Scientist: The target is a HEPN domain-containing protein from Bacteria candidate phyla, with this sequence: MNNIKRSELLFTAADECVNHAQSSFERNAWNMSIRRSQEAVELELSAILALIGIHYPKDHDQAPLAIRTLKAHDFDLGQDAEKIERISIDLSRKRGPALHQEEGYEKDDAQKALDDANFVISKIQKVRGELLQKINK

The starting binder is a nanobody: QVQLVESGGGLVQAGGSLRLSCAASGSISRFFKPGWYRQAPGKQRELVATIIGYADIEYADSVKGRFTISRDNAKNTVYLQMNSLKPEDTAVYYCRHDKFKLLTILDYWGQGTQVTVSS

Folding the sequences together gives this model.
């Protein structure tokens, strides 16, 4: 499977995860909403890396790698980059079973996770559109 | 296949309100730049409102402050709340979505819904 097709599959999976995060939130399934939000962010960052990283293998450290890679390709996210990195770290910590599976999260935690996931997805989708426009010149 | 189903159009008196809905069926992918366009008789189709990403919303100057675009990603639906309607808002309103596919962006249009504002 080439990197372009892989990136499309990853973007689609991210969309599925954020839709599931939203529906879990609507059912008051706060922990599940947070888990799906984290998965959506991880998949979105993996997707843009796959689209850009035709020349590089995937890395486990997704947000810092994605930000550096985007910057190297003239997509500087500025302050959005710092927010995306904080979101990725925050969500990863909330997903970990050893740290957070012993206590339930509340509605406000799930709302923040969902908002944060939508923020990351929206910013990466904008970069995706700009990248495709640049490629098709 | 993606189908766009518009609803909410109709006849309304000047000063009234309508809410248009556009539901996308057969797709689980989030749309990149959903929006509303309109075409009055004898005129070119024009942008009314669009959402670019999560926070970037654009309105035509003629509708700013009166119209509000919003989206419900879970329902794959885009809304246009039209307040303080004027006769010049009379037009066929078209929903537009686009979707990434490989290295391209595909455009999808609804069939249109008539909005008629009587004076």

How does it sit on the target?

Colleague: It lies across a helical surface. Numbering is sequential along each chain, not by an antibody scheme. In the binder's CDR1 loop, Arg30 rests against target Asp15, and Phe32 against target Gln125, Lys126 and Gly129. In CDR2, Tyr54 meets target Asn118 and Ser122. CDR3 brings Phe100 and Ile105 to target Leu132, and Leu102 and Leu103 to target Ile4. All structures and binding effects here are computed predictions, not experimental measurements.

Scientist: With that as the parent sequence, what about arginine in place of Phe32 and isoleucine in place of Leu103?

Colleague: Phe32 covers target Gln125, Lys126 and Gly129, while Leu103 touches target Ile4 and Ile135 and has a backbone hydrogen bond to target Asn136. The variant is computed to be strongly unfavorable, with no reliable pose. Arginine may be repelled by target Lys126, or isoleucine's branching may distort CDR3, but the two effects cannot be separated.

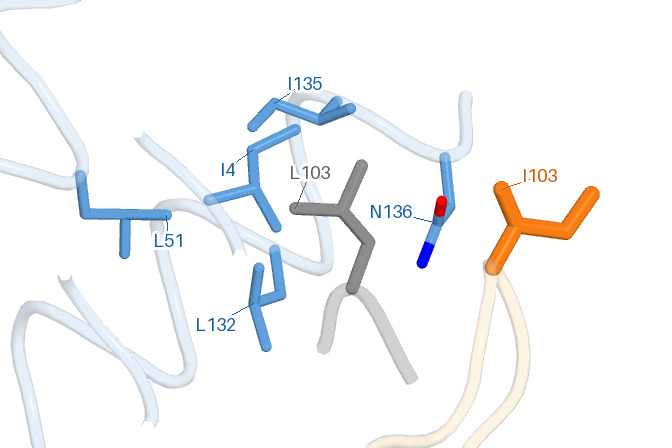
Isoleucine in place of binder Leu103, overlaid on the parent pose near target Ile4, Ile135 and Asn136, with the old side chain gray, the new one orange and target residues blue. Dashes in these pictures mark polar contacts in a single prediction; the discussion ignores those that don't recur across predictions.

Scientist: And aspartate in place of Tyr54, again with isoleucine in place of Leu103?

Colleague: Tyr54 lies against target Asn118, with a backbone hydrogen bond to target Ser122, and Leu103 sits by target Ile4 and Ile135. This pair is also computed to be strongly unfavorable, and its placement is uncertain. Losing the ring could matter, though the shared isoleucine remains a suspect.

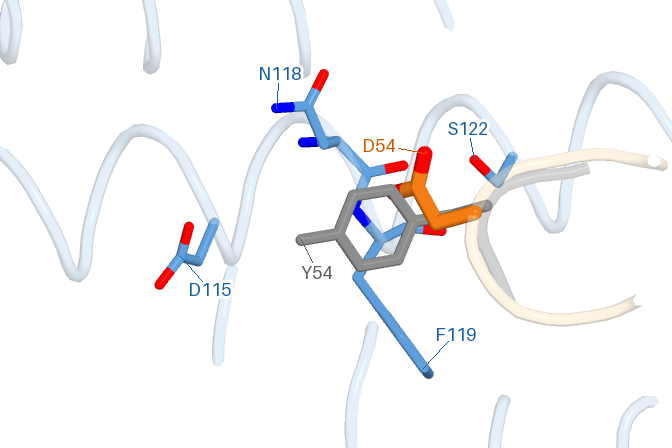
Aspartate in place of binder Tyr54, overlaid on the parent pose near target Asp115, Asn118 and Ser122.

Scientist: What does glycine in place of Leu102 do alone?

Colleague: Leu102 touches target Ile4, Lys5 and Glu8, with a backbone hydrogen bond to that glutamate. The edit is computed to be about neutral, so the parent sequence stays. Glycine loses the packing but keeps the bond, suggesting that the backbone matters more here than the side chain.

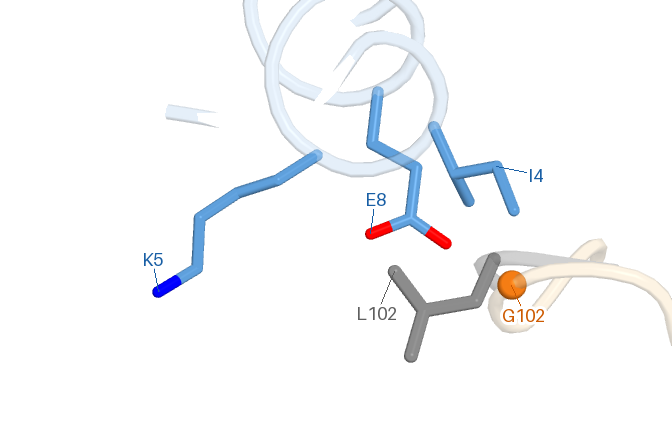
Glycine in place of binder Leu102, beside target Ile4, Lys5 and Glu8.

Scientist: How about threonine in place of Asp56 with proline in place of Leu102?

Colleague: Asp56 only grazes target Lys126, and Leu102 has that backbone bond to target Glu8. Together the edits are computed to be highly unfavorable, leaving no dependable pose. Proline lacks an amide hydrogen and restricts the backbone, which could explain the contrast with glycine, but threonine may contribute.

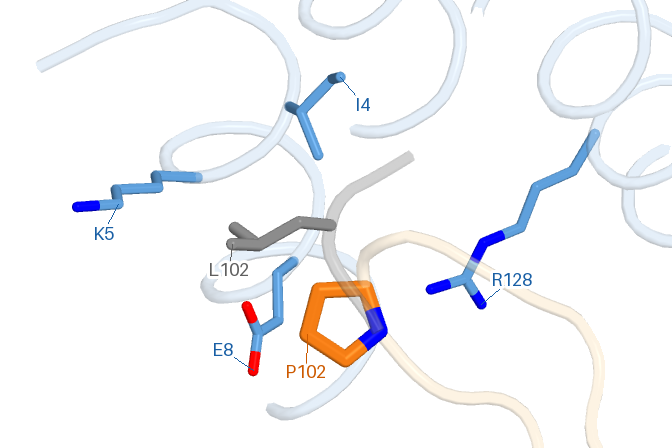
Proline in place of binder Leu102, near target Ile4, Lys5, Glu8 and Arg128.

Scientist: Suppose there is arginine in place of Ser29 and phenylalanine in place of Leu102?

Colleague: Ser29 brushes target Thr12 and Asp15, while Leu102 lies along target Ile4, Lys5 and Glu8. That variant is computed to be unfavorable. Its contacts are uncertain, so crowding by either larger side chain is only a guess.

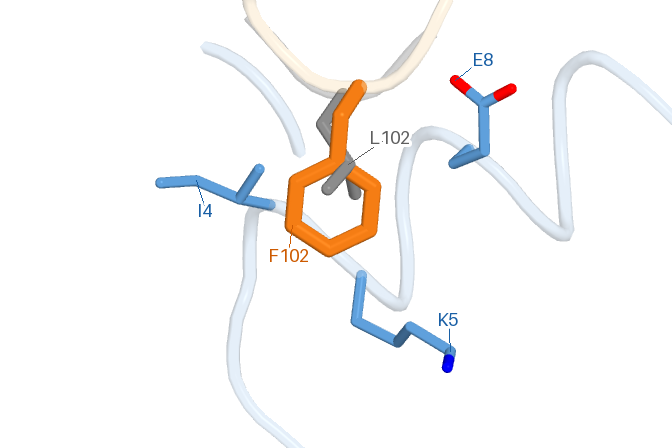
Phenylalanine in place of binder Leu102, beside target Ile4, Lys5 and Glu8.

Scientist: What about lysine in place of Ser29 with aspartate in place of Phe100?

Colleague: Ser29 has just that light contact, whereas Phe100 nestles against target Arg128, Gly129 and Leu132. The combination is computed to be strongly unfavorable, without a trustworthy pose. Aspartate probably cannot replace a ring on this largely nonpolar patch, even with an arginine nearby, though the lysine's share is unknown.

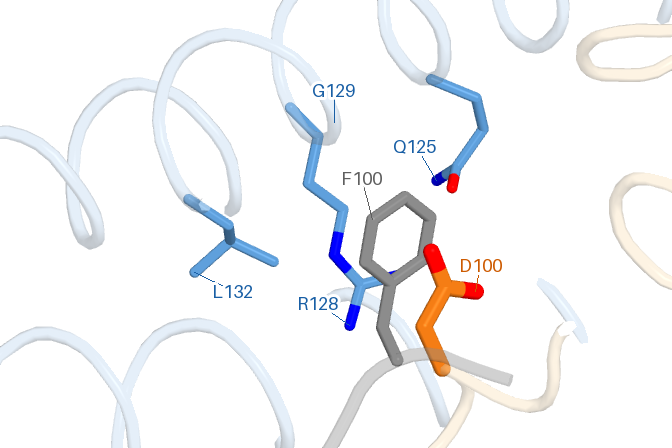
Aspartate in place of binder Phe100, near target Arg128, Gly129 and Leu132.

Scientist: And threonine in place of Ser29 with tyrosine in place of Lys101?

Colleague: Both old residues are peripheral, Ser29 skimming target Thr12 and Asp15, and Lys101 target Glu8. The result is computed to be unfavorable. No clear pose emerges, and those faint contacts do not explain why.

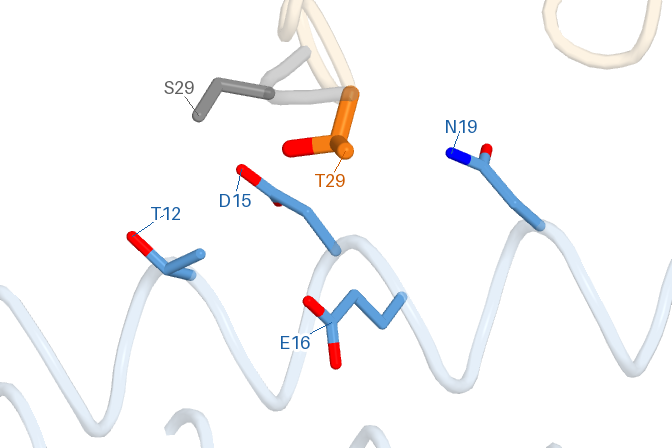
Threonine in place of binder Ser29, overlaid on the parent pose near target Thr12 and Asp15.

Scientist: What happens with tyrosine in place of Phe32 and glycine in place of Leu102?

Colleague: Phe32 contacts target Gln125, Lys126 and Gly129, and Leu102 target Ile4, Lys5 and Glu8. The effect is computed to be roughly neutral, and neither edit is kept. Tyrosine covers the same residues, glycine retains the backbone bond, and binder Arg30 gains contact with target Val18. The site seems to accept either ring.

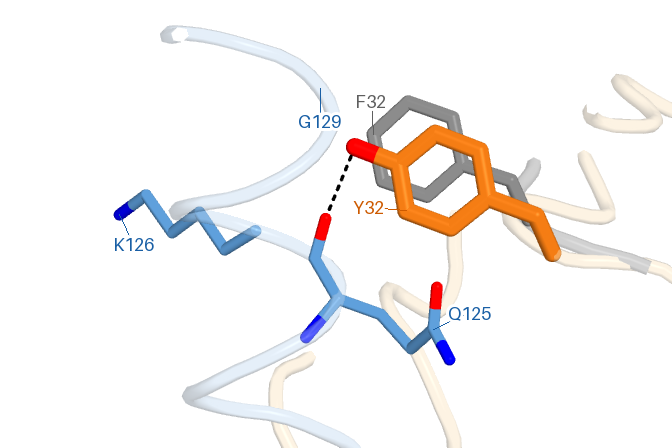
Tyrosine in place of binder Phe32, beside target Gln125, Lys126 and Gly129.

Scientist: How does tyrosine in place of Asp56 fare with glycine in place of Phe100?

Colleague: Asp56 hardly reaches target Lys126, while Phe100 covers target Arg128, Gly129 and Leu132. This variant is computed to be highly unfavorable and cannot be placed reliably. Glycine removes the ring and may loosen CDR3, although the added tyrosine could also interfere.

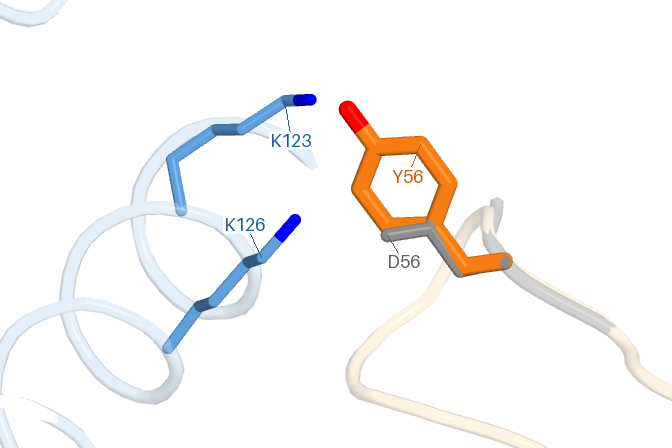
Tyrosine in place of binder Asp56, overlaid on the parent pose near target Lys123 and Lys126.

Scientist: And asparagine in place of Phe100, by itself?

Colleague: That replaces only the ring over target Arg128, Gly129 and Leu132. It is computed to be strongly unfavorable, with no convincing pose. A glycine in a helix leaves a shallow hollow, which a flat ring probably fills much better than a small polar amide.

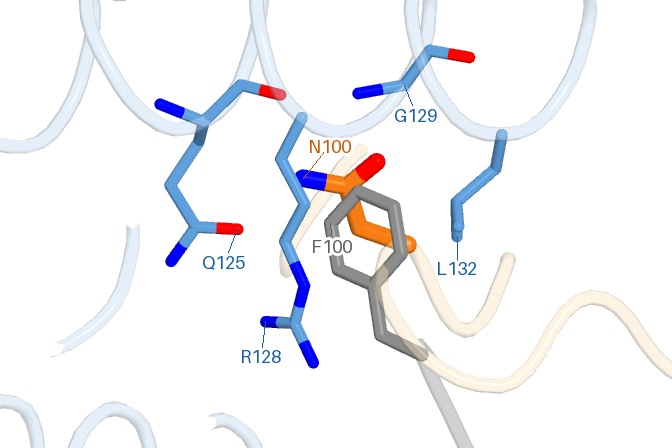
Asparagine in place of binder Phe100, overlaid on the parent pose near target Arg128, Gly129 and Leu132.

Scientist: What about serine in place of Tyr54?

Colleague: Tyr54 has its contact with target Asn118 and its backbone bond to target Ser122. Serine is computed to be strongly unfavorable, and the pose becomes uncertain. A hydroxyl without the ring's reach and surface appears insufficient.

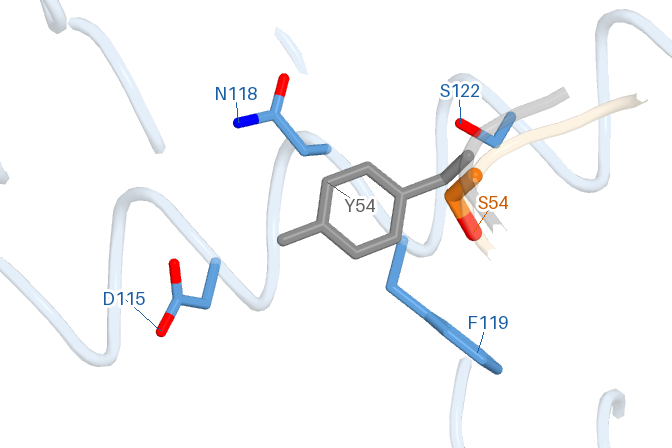
Serine in place of binder Tyr54, overlaid on the parent pose near target Asn118, Phe119 and Ser122.

Scientist: And threonine in place of Tyr54?

Colleague: The same contacts with target Asn118 and Ser122 are involved. This too is computed to be strongly unfavorable, again without a reliable pose. An extra methyl group apparently cannot stand in for the ring.

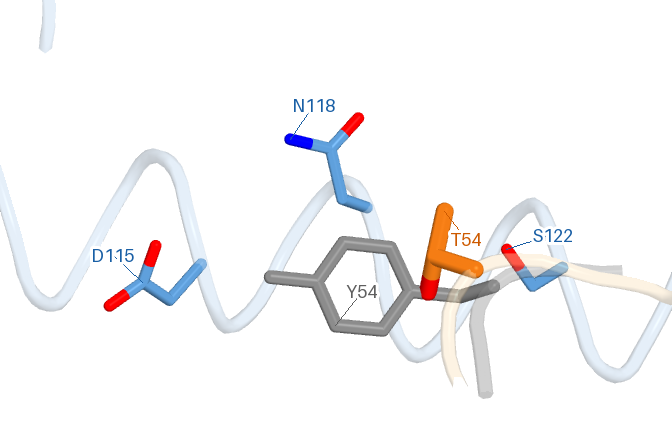
Threonine in place of binder Tyr54, overlaid on the parent pose near target Asp115, Asn118 and Ser122.

Scientist: How about asparagine in place of Arg30 with tyrosine in place of Phe32?

Colleague: Arg30 leans on target Asp15, and Phe32 on target Gln125, Lys126 and Gly129. The pair is computed to be favorable, and both edits enter the parent sequence. Asn30 hydrogen-bonds to target Thr12 and Arg128 and has a backbone bond to target Asp15, while Tyr32 rests on target Lys126 and Gly129. The short amide can donate and accept hydrogen bonds, which may suit this polar spot. Since tyrosine appears in an earlier neutral variant, asparagine is the likelier contributor, but no variant isolates it.

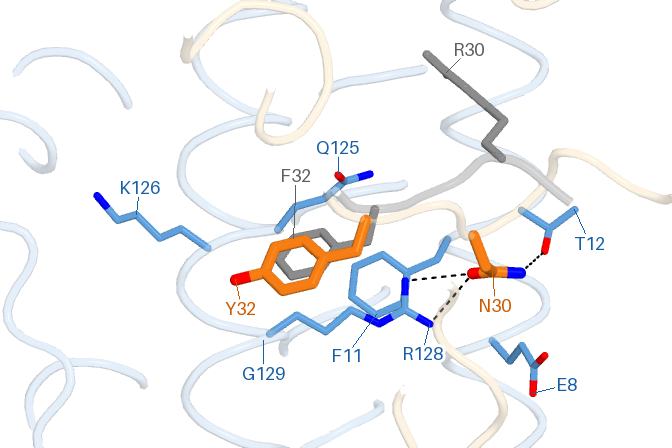
Asparagine in place of binder Arg30 and tyrosine in place of Phe32, with the old binder overlaid on the new pose near target Thr12, Lys126, Arg128 and Gly129.

Scientist: What about arginine in place of Lys33 and serine in place of Lys101?

Colleague: Lys33 makes no lasting target contact, and Lys101 just brushes target Glu8. This variant is computed to be favorable and becomes the parent sequence. Arg33 still lacks a steady contact and Ser101 remains marginal, but binder Asp56 gains a salt bridge to target Lys126. The benefit may be indirect, through loop positioning, and could come from either edit.

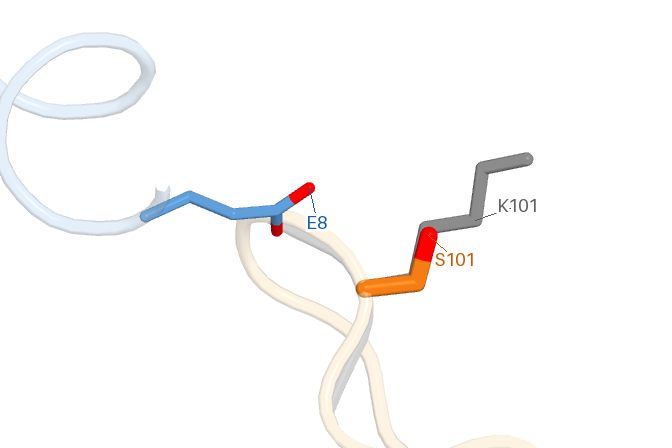
Serine in place of binder Lys101, near target Glu8.

Scientist: And serine in place of Gly53 with glutamine in place of Phe100?

Colleague: Gly53 lightly touches target Ser122 and Gln125, and Phe100 still covers target Arg128, Gly129 and Leu132. These edits are computed to be highly unfavorable, with no dependable pose. That fits a need for the ring, though serine might also crowd CDR2.

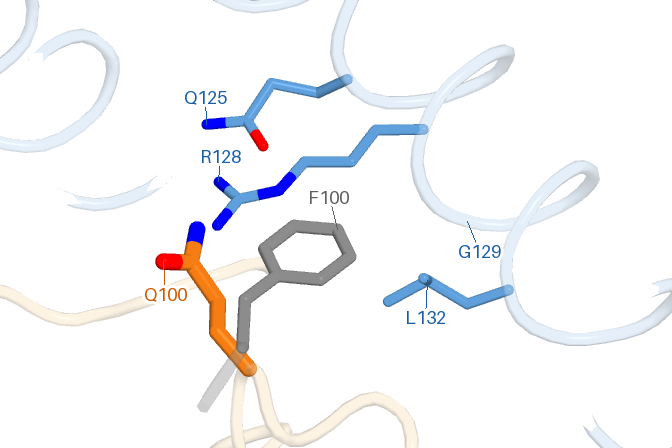
Glutamine in place of binder Phe100, overlaid on the parent pose near target Arg128, Gly129 and Leu132.

Scientist: What happens with tryptophan in place of Tyr54 and asparagine in place of Ser101?

Colleague: In the current parent sequence, Tyr54 hydrogen-bonds to target Asp15, lies against target Val18, Asn118 and Ile121, and keeps its backbone bond to target Ser122. Ser101 grazes target Glu8. The variant is computed to be unfavorable. Trp54 preserves the packing and backbone bond but loses the bond to target Asp15, and binder Asn73 loses one to target Asn19. Asn101 stays peripheral. The missing tyrosine hydroxyl is a plausible cause, although the asparagine cannot be excluded.

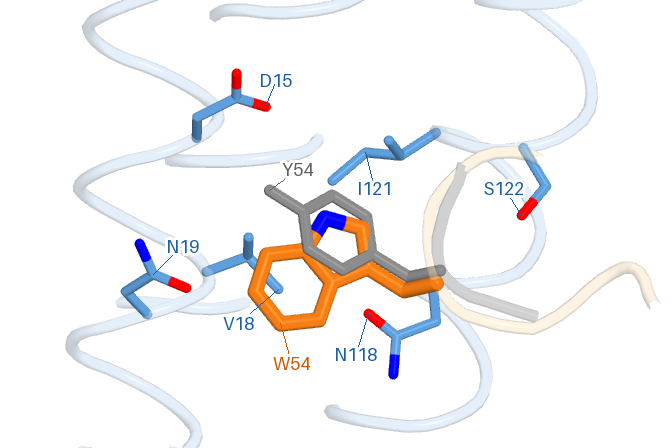
Tryptophan in place of binder Tyr54, near target Asp15, Val18, Asn118, Ile121 and Ser122.

Scientist: How about isoleucine in place of Phe31?

Colleague: Phe31 scarcely reaches target Gln125. The edit is computed to be favorable and joins the parent sequence. Ile31 touches that glutamine just as lightly, so the contacts do not explain the gain.

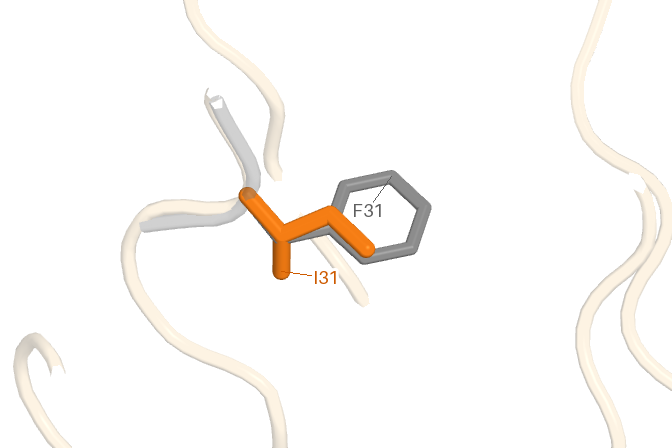
Isoleucine in place of binder Phe31, with no target residue close enough to be drawn.

Scientist: Which design comes out best overall?

Colleague: That one, with this sequence: QVQLVESGGGLVQAGGSLRLSCAASGSISNIYRPGWYRQAPGKQRELVATIIGYADIEYADSVKGRFTISRDNAKNTVYLQMNSLKPEDTAVYYCRHDKFSLLTILDYWGQGTQVTVSS

It carries Asn30, Ile31, Tyr32, Arg33 and Ser101. It is computed to be far more favorable than the start, with moderate confidence in the predicted interface.

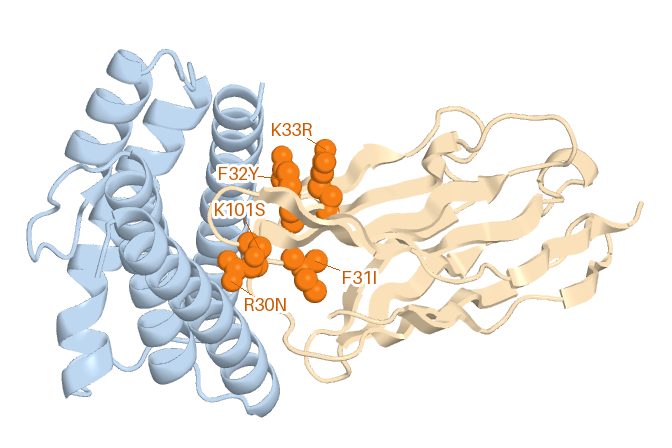
The final complex, with the target pale blue, the binder pale orange and side chains that differ from the start as orange spheres.

Scientist: So what does this target want from a binder?

Colleague: The predictions favor aromatic rings against its helices, supported by well-placed polar groups. Binder Phe100 covers the patch around target Gly129 and Leu132, Tyr54 combines packing with a hydrogen bond to target Asp15, and either phenylalanine or tyrosine suits binder position 32. The favored polar arrangement has binder Asn30 linking target Thr12 and Arg128, and binder Asp56 pairing with target Lys126. Binder Leu103 and Ile105 add nonpolar contact, while position 102 seems mainly to need its backbone bond to target Glu8. At the margins, the predictions favor binder Ile31, and Arg33 together with Ser101, for unclear reasons.

They argue most clearly against small polar replacements at binder positions 54 and 100. Proline or phenylalanine at 102, isoleucine at 103, tryptophan at 54, and replacements for Ser29 or Asp56 also look risky, though that evidence comes only from paired edits.